# Designing a nanobody against the repressor ArsD

The target is the arsenical resistance operon trans-acting repressor ArsD from Syntrophothermus, or possibly one domain of it.

Target sequence: MADEKVLVEVFDGKAVAIGCGCSAPCGSDEGCGADISWKEATEKLACDLSRTYGEKVEVKYVDTREKGIKAYPMIQRLAEVGYPFPIISIGGKPRLAGAIDVEQIQSMLDEVLSA

Starting nanobody, numbered sequentially rather than by an antibody scheme: QVQLVESGGGLVQAGDSLRLSCAASGRTSGLVAAGWFRQALGKEREFVAVINWNVGSTYYTDSVKGRFTISRDNAKNTVYLQMNSLKPEDTAVYYCARAPVYDIDNPGLERLYAYWGQGTQVTVSS

All structures and binding effects described here are computed, not measured.

## Round 1: p.Asn54His + p.Val101Leu

With p.Asn54His + p.Val101Leu, predicted affinity is lower than for the starting design, which remains the reference. In CDR2, Asn54 only grazes the target's Ile18 and Gly82, whereas histidine rests against its Pro84. In CDR3, Val101 sits on the target's Leu96 and Ala99, and the longer leucine also reaches its Asp101 and Gln104. The added contacts do not explain the decline, and neither substitution can be blamed individually.

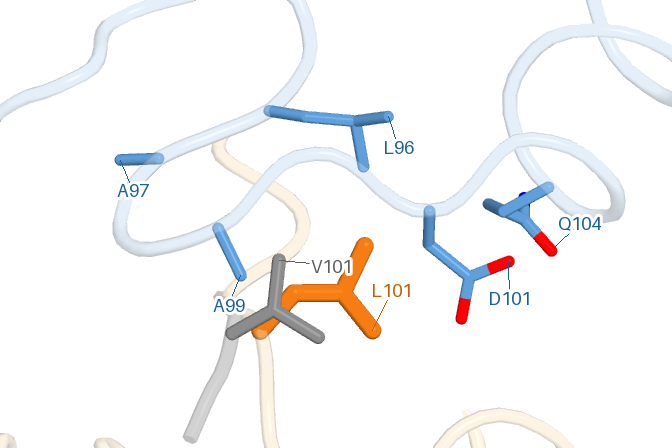
The p.Val101Leu substitution beside target Leu96, Ala99, Asp101 and Gln104, with the old side chain gray, the new one orange and target residues blue. The close-ups each come from a single predicted structure, whose polar contacts are dashed; the text goes by what most predictions agree on, which may be fewer bonds.

## Round 2: p.Arg27Lys

The predicted effect of p.Arg27Lys is neutral, so the reference stays. This CDR1 swap preserves a positive charge, and neither side chain keeps up a contact with ArsD.

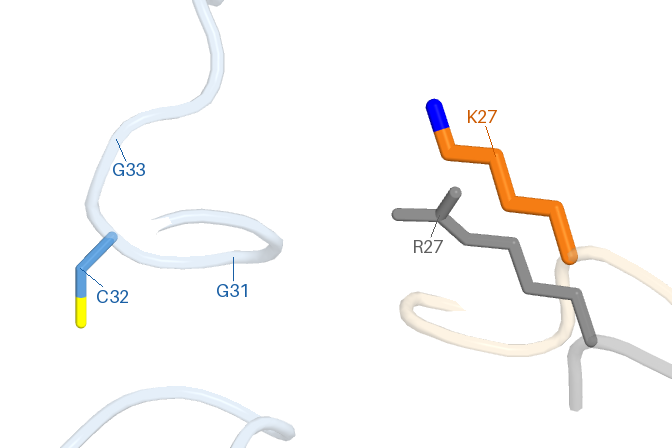
The p.Arg27Lys substitution, shown with target Gly31, Cys32 and Gly33.

## Round 3: p.Asp103Phe

The p.Asp103Phe variant is a much poorer predicted binder and is dropped. The nanobody's Asp103, in CDR3, lies against target Leu96 and hydrogen-bonds to target Gln104. Phenylalanine might seem a good neighbor for a leucine, but its ring cannot replace that bond. The variant's placement on ArsD is too uncertain to describe new contacts.

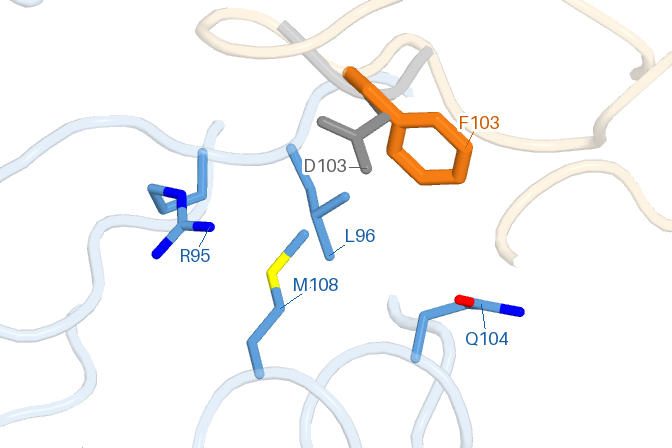
The p.Asp103Phe substitution near target Arg95, Leu96, Gln104 and Met108.

## Round 4: p.Leu112His

Predicted affinity is far lower with p.Leu112His, and the reference is unchanged. Leu112, late in CDR3, leans on Gln104 in a target helix. Histidine brings a flat, polar ring that may fit poorly in place of a branched hydrocarbon, though no reliable model of the complex emerges to check this.

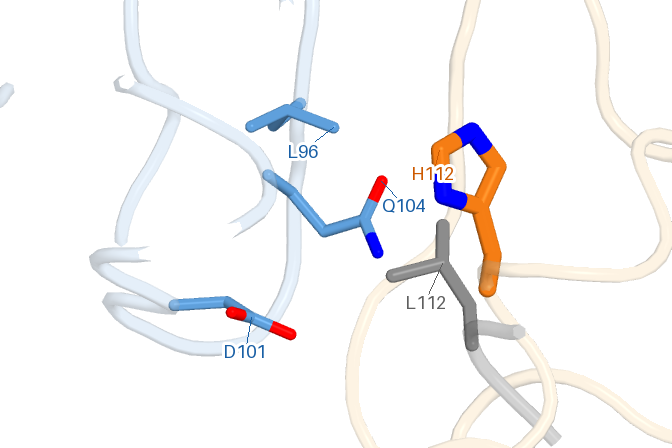
The p.Leu112His substitution with target Leu96, Asp101 and Gln104.

## Round 5: p.Ile104Leu + p.Asp105Tyr

Together, p.Ile104Leu + p.Asp105Tyr make a better predicted binder, which becomes the reference. In CDR3, Ile104 nestles against the target's Tyr83, Pro94, Arg95 and Leu96, with a backbone-to-backbone hydrogen bond to Arg95. Leucine keeps all of this and extends to target Leu78. Next door, Asp105 gives up salt bridges to target Lys93 and Arg95, and the incoming tyrosine lies along Arg95.

Elsewhere, the nanobody's Val55 gains contact with target Tyr83 and its Leu112 with target Asp101, while its Asn52 loses a hydrogen bond to the backbone of target Gly82. Better nonpolar packing may outweigh the lost polar interactions, but the credit belongs to the pair.

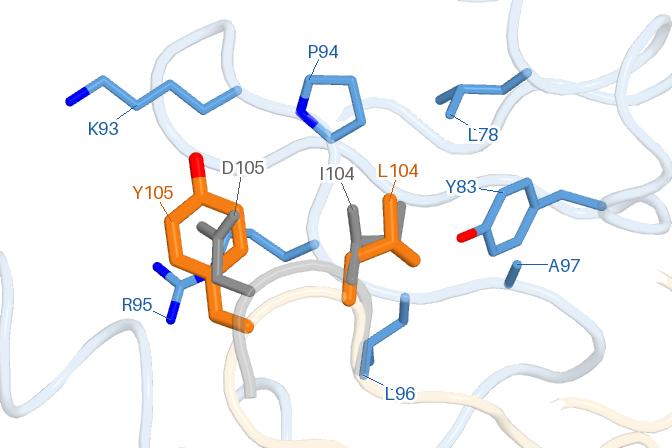
The p.Ile104Leu + p.Asp105Tyr substitutions among target Leu78, Tyr83, Lys93, Pro94, Arg95 and Leu96.

## Round 6: p.Gly30Asp

Predicted affinity is about the same with p.Gly30Asp, which is not kept. This CDR1 position has no lasting contact with ArsD as glycine or as aspartate, so the new charge has no evident partner on the target.

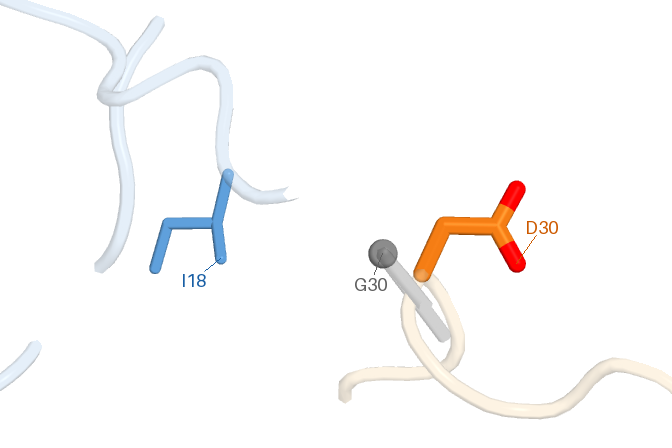
The p.Gly30Asp substitution, shown with target Ile18.

## Round 7: p.Val101Ser

For p.Val101Ser, the predicted effect is strongly negative, and the reference holds. The nanobody's Val101 covers target Leu96 and Ala99, while serine merely brushes the target's Ala97, Ala99 and Asp101. The nanobody's Leu104 also loses its contact with target Tyr83. A small polar side chain probably leaves this greasy patch underfilled and loosens the neighboring stretch of CDR3.

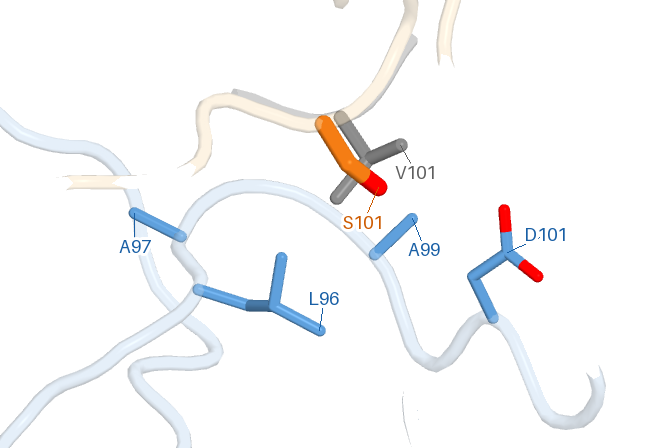
The p.Val101Ser substitution beside target Leu96, Ala97, Ala99 and Asp101.

## Round 8: p.Asp103Ser

Making p.Asp103Ser gives a far poorer predicted binder, which is discarded. As with phenylalanine, the complex cannot be modelled with confidence. Since a small polar replacement and a large nonpolar one both fare badly, bulk alone is an unlikely explanation. The aspartate's carboxylate, with the reach to hydrogen-bond to target Gln104, is plausibly what matters.

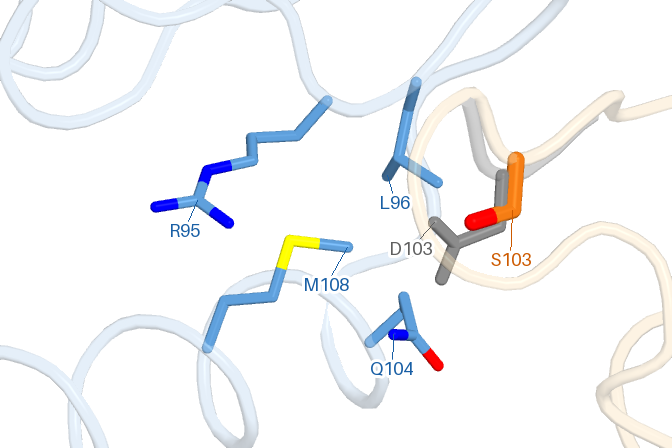
The p.Asp103Ser substitution near target Arg95, Leu96, Gln104 and Met108.

## Round 9: p.Gly30Ser

With p.Gly30Ser, predicted affinity is higher, and this design takes over as the reference. Neither glycine nor serine engages ArsD steadily, so contacts do not explain the gain. Serine might subtly shape CDR1, but simply removing glycine's flexibility seems insufficient, because aspartate brought no such benefit.

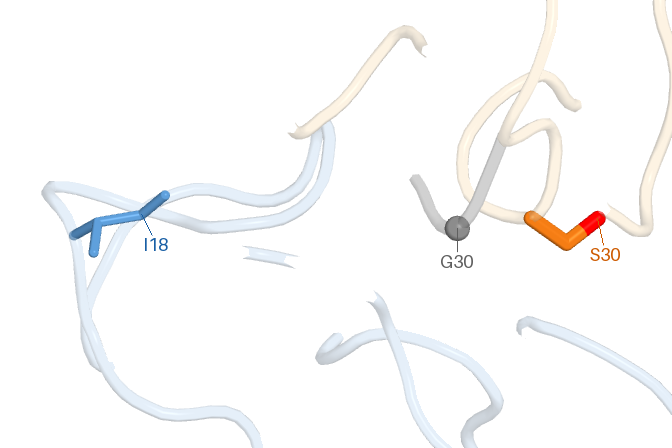
The p.Gly30Ser substitution, shown with target Ile18.

## Round 10: p.Arg111Ser

The p.Arg111Ser substitution has a negative predicted effect and is left behind. In the reference, Arg111 of CDR3 forms salt bridges with the target's Asp101 and Glu103, lies against its Glu103 and Gln104, and hydrogen-bonds to that glutamine. Serine retains none of these contacts. It is short and uncharged, a likely mismatch for this acidic patch.

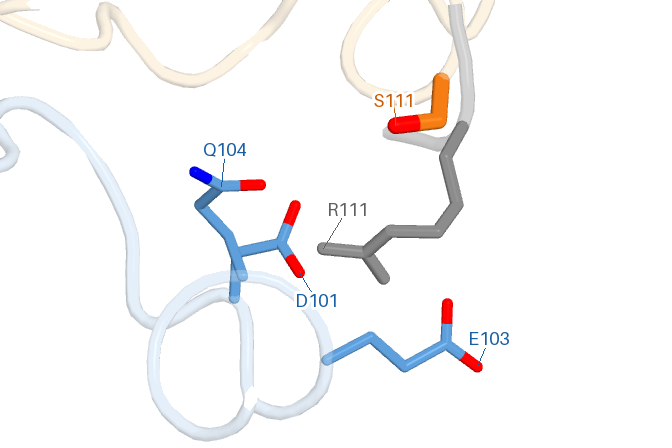
The p.Arg111Ser substitution with target Asp101, Glu103 and Gln104.

## Round 11: p.Pro100Val

A better predicted binder results from p.Pro100Val, and it becomes the new reference. Pro100, in CDR3, skims the target's Gly98 and Ala99. Valine's contact is similarly light, now including target Ala97, which hardly accounts for the improvement. One possibility is that removing proline's ring lets the backbone settle into a better position for the following residues.

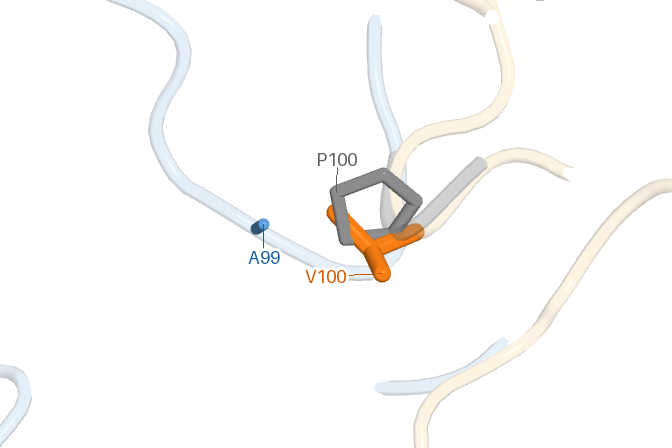
The p.Pro100Val substitution beside target Ala99.

## Round 12: p.Leu112Phe

Predicted affinity is much lower for p.Leu112Phe, so the reference stands. Leucine here touches target Gln104, while phenylalanine spreads onto target Leu96 and Met108 as well. The nanobody's Arg111 gains a backbone hydrogen bond to target Gln104 and a hydrogen bond to target Ser107, but its Asp103 loses the bond to Gln104. The ring may disturb the arrangement around that glutamine more than the extra contacts can repay.

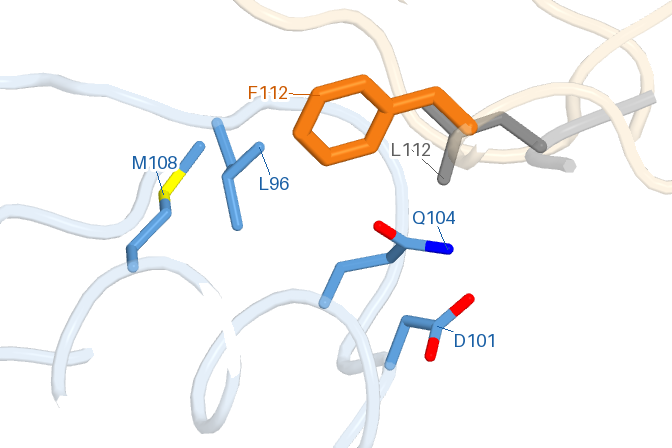
The p.Leu112Phe substitution among target Leu96, Asp101, Gln104 and Met108.

## Round 13: p.Leu112Arg

The predicted effect of p.Leu112Arg is negative, and leucine is retained. Arginine preserves the contact with target Gln104 and adds a hydrogen bond to it, as does the backbone of the nanobody's Arg111. Once again, however, the nanobody's Asp103 loses its own bond to that glutamine. Taken with histidine and phenylalanine, this suggests that leucine's compact shape suits the spot, perhaps by leaving the aspartate undisturbed.

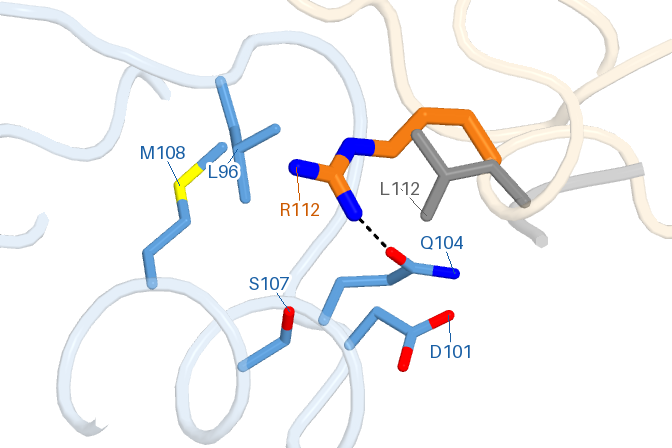
The p.Leu112Arg substitution among target Leu96, Asp101, Gln104, Ser107 and Met108.

## Round 14: p.Tyr105Trp

With p.Tyr105Trp, predicted affinity is essentially unchanged, and tyrosine stays in the reference. Both rings lie against target Arg95, and the larger tryptophan also reaches target Lys93. Aromatic faces often pair well with long, positively charged side chains, but the extra coverage brings no clear advantage here.

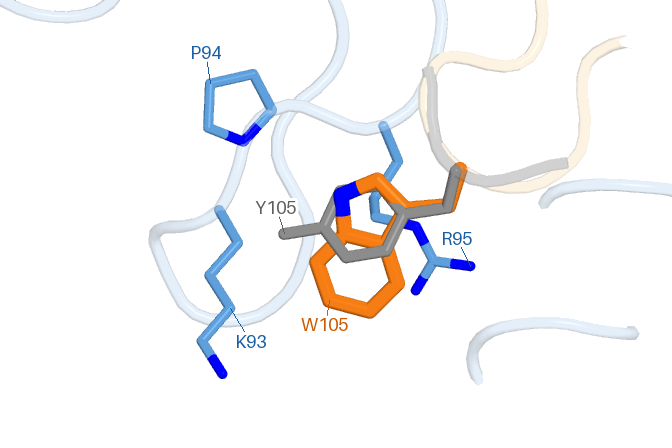
The p.Tyr105Trp substitution beside target Lys93, Pro94 and Arg95.

## Round 15: p.Arg111Leu

The p.Arg111Leu variant is a far poorer predicted binder and is not adopted. Arginine's salt bridges to target Asp101 and Glu103 disappear, along with its hydrogen bond to target Gln104, which leucine only glances. As with serine, losing the long, charged side chain probably drives the decline. Putting a hydrocarbon beside acidic groups may add to the cost.

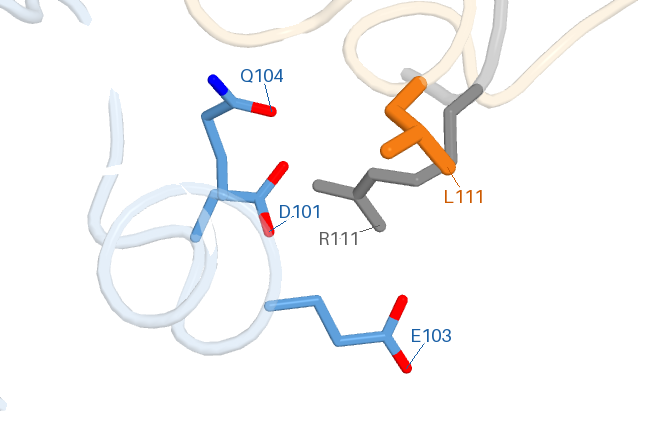
The p.Arg111Leu substitution with target Asp101, Glu103 and Gln104.

## The final design

The best design carries p.Gly30Ser + p.Pro100Val + p.Ile104Leu + p.Asp105Tyr. It is a far better predicted binder than the starting nanobody, and its interface is modelled with confidence.

Final sequence: QVQLVESGGGLVQAGDSLRLSCAASGRTSSLVAAGWFRQALGKEREFVAVINWNVGSTYYTDSVKGRFTISRDNAKNTVYLQMNSLKPEDTAVYYCARAVVYDLYNPGLERLYAYWGQGTQVTVSS

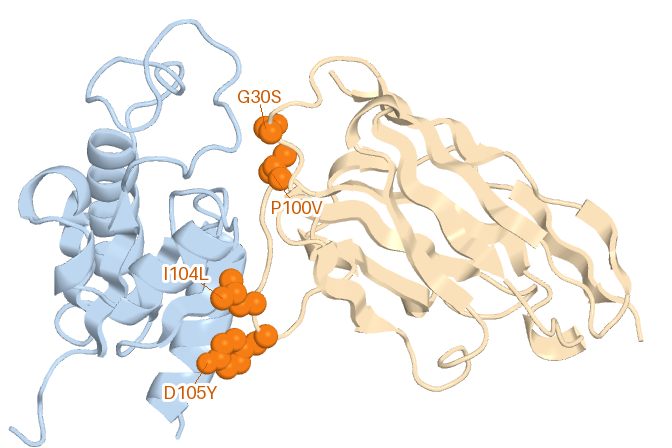
The whole final complex, with ArsD pale blue, the nanobody pale orange and side chains that differ from the start as orange spheres.

## What ArsD wants from a binder

The predictions favor an interface carried by CDR3, with the backbones of the nanobody's Tyr102 and Leu104 hydrogen-bonded to those of target strand residues Ala97 and Arg95. Nonpolar side chains surround this pairing: the nanobody's Val101 on target Leu96 and Ala99, its Tyr102 on target Tyr83, and its Leu104 against target Leu78, Tyr83, Pro94 and Leu96. At nanobody position 105, tyrosine or tryptophan suits target Arg95. The nanobody's Val32 and Val55 add contacts along the target's Val81 to Pro84 stretch, though neither was varied.

Around target Gln104, the predictions favor specific residues on the nanobody: aspartate at 103 for its hydrogen bond, arginine at 111 to reach target Asp101 and Glu103, and leucine at 112. They also prefer the nanobody's Ser30 and Val100, for reasons the contacts leave open.

They argue against a small polar residue at nanobody position 101, removing the charge at 103 or 111, and rings or arginine at 112. Extra contacts alone are a poor guide, especially when they come at the expense of the bond between the nanobody's Asp103 and target Gln104.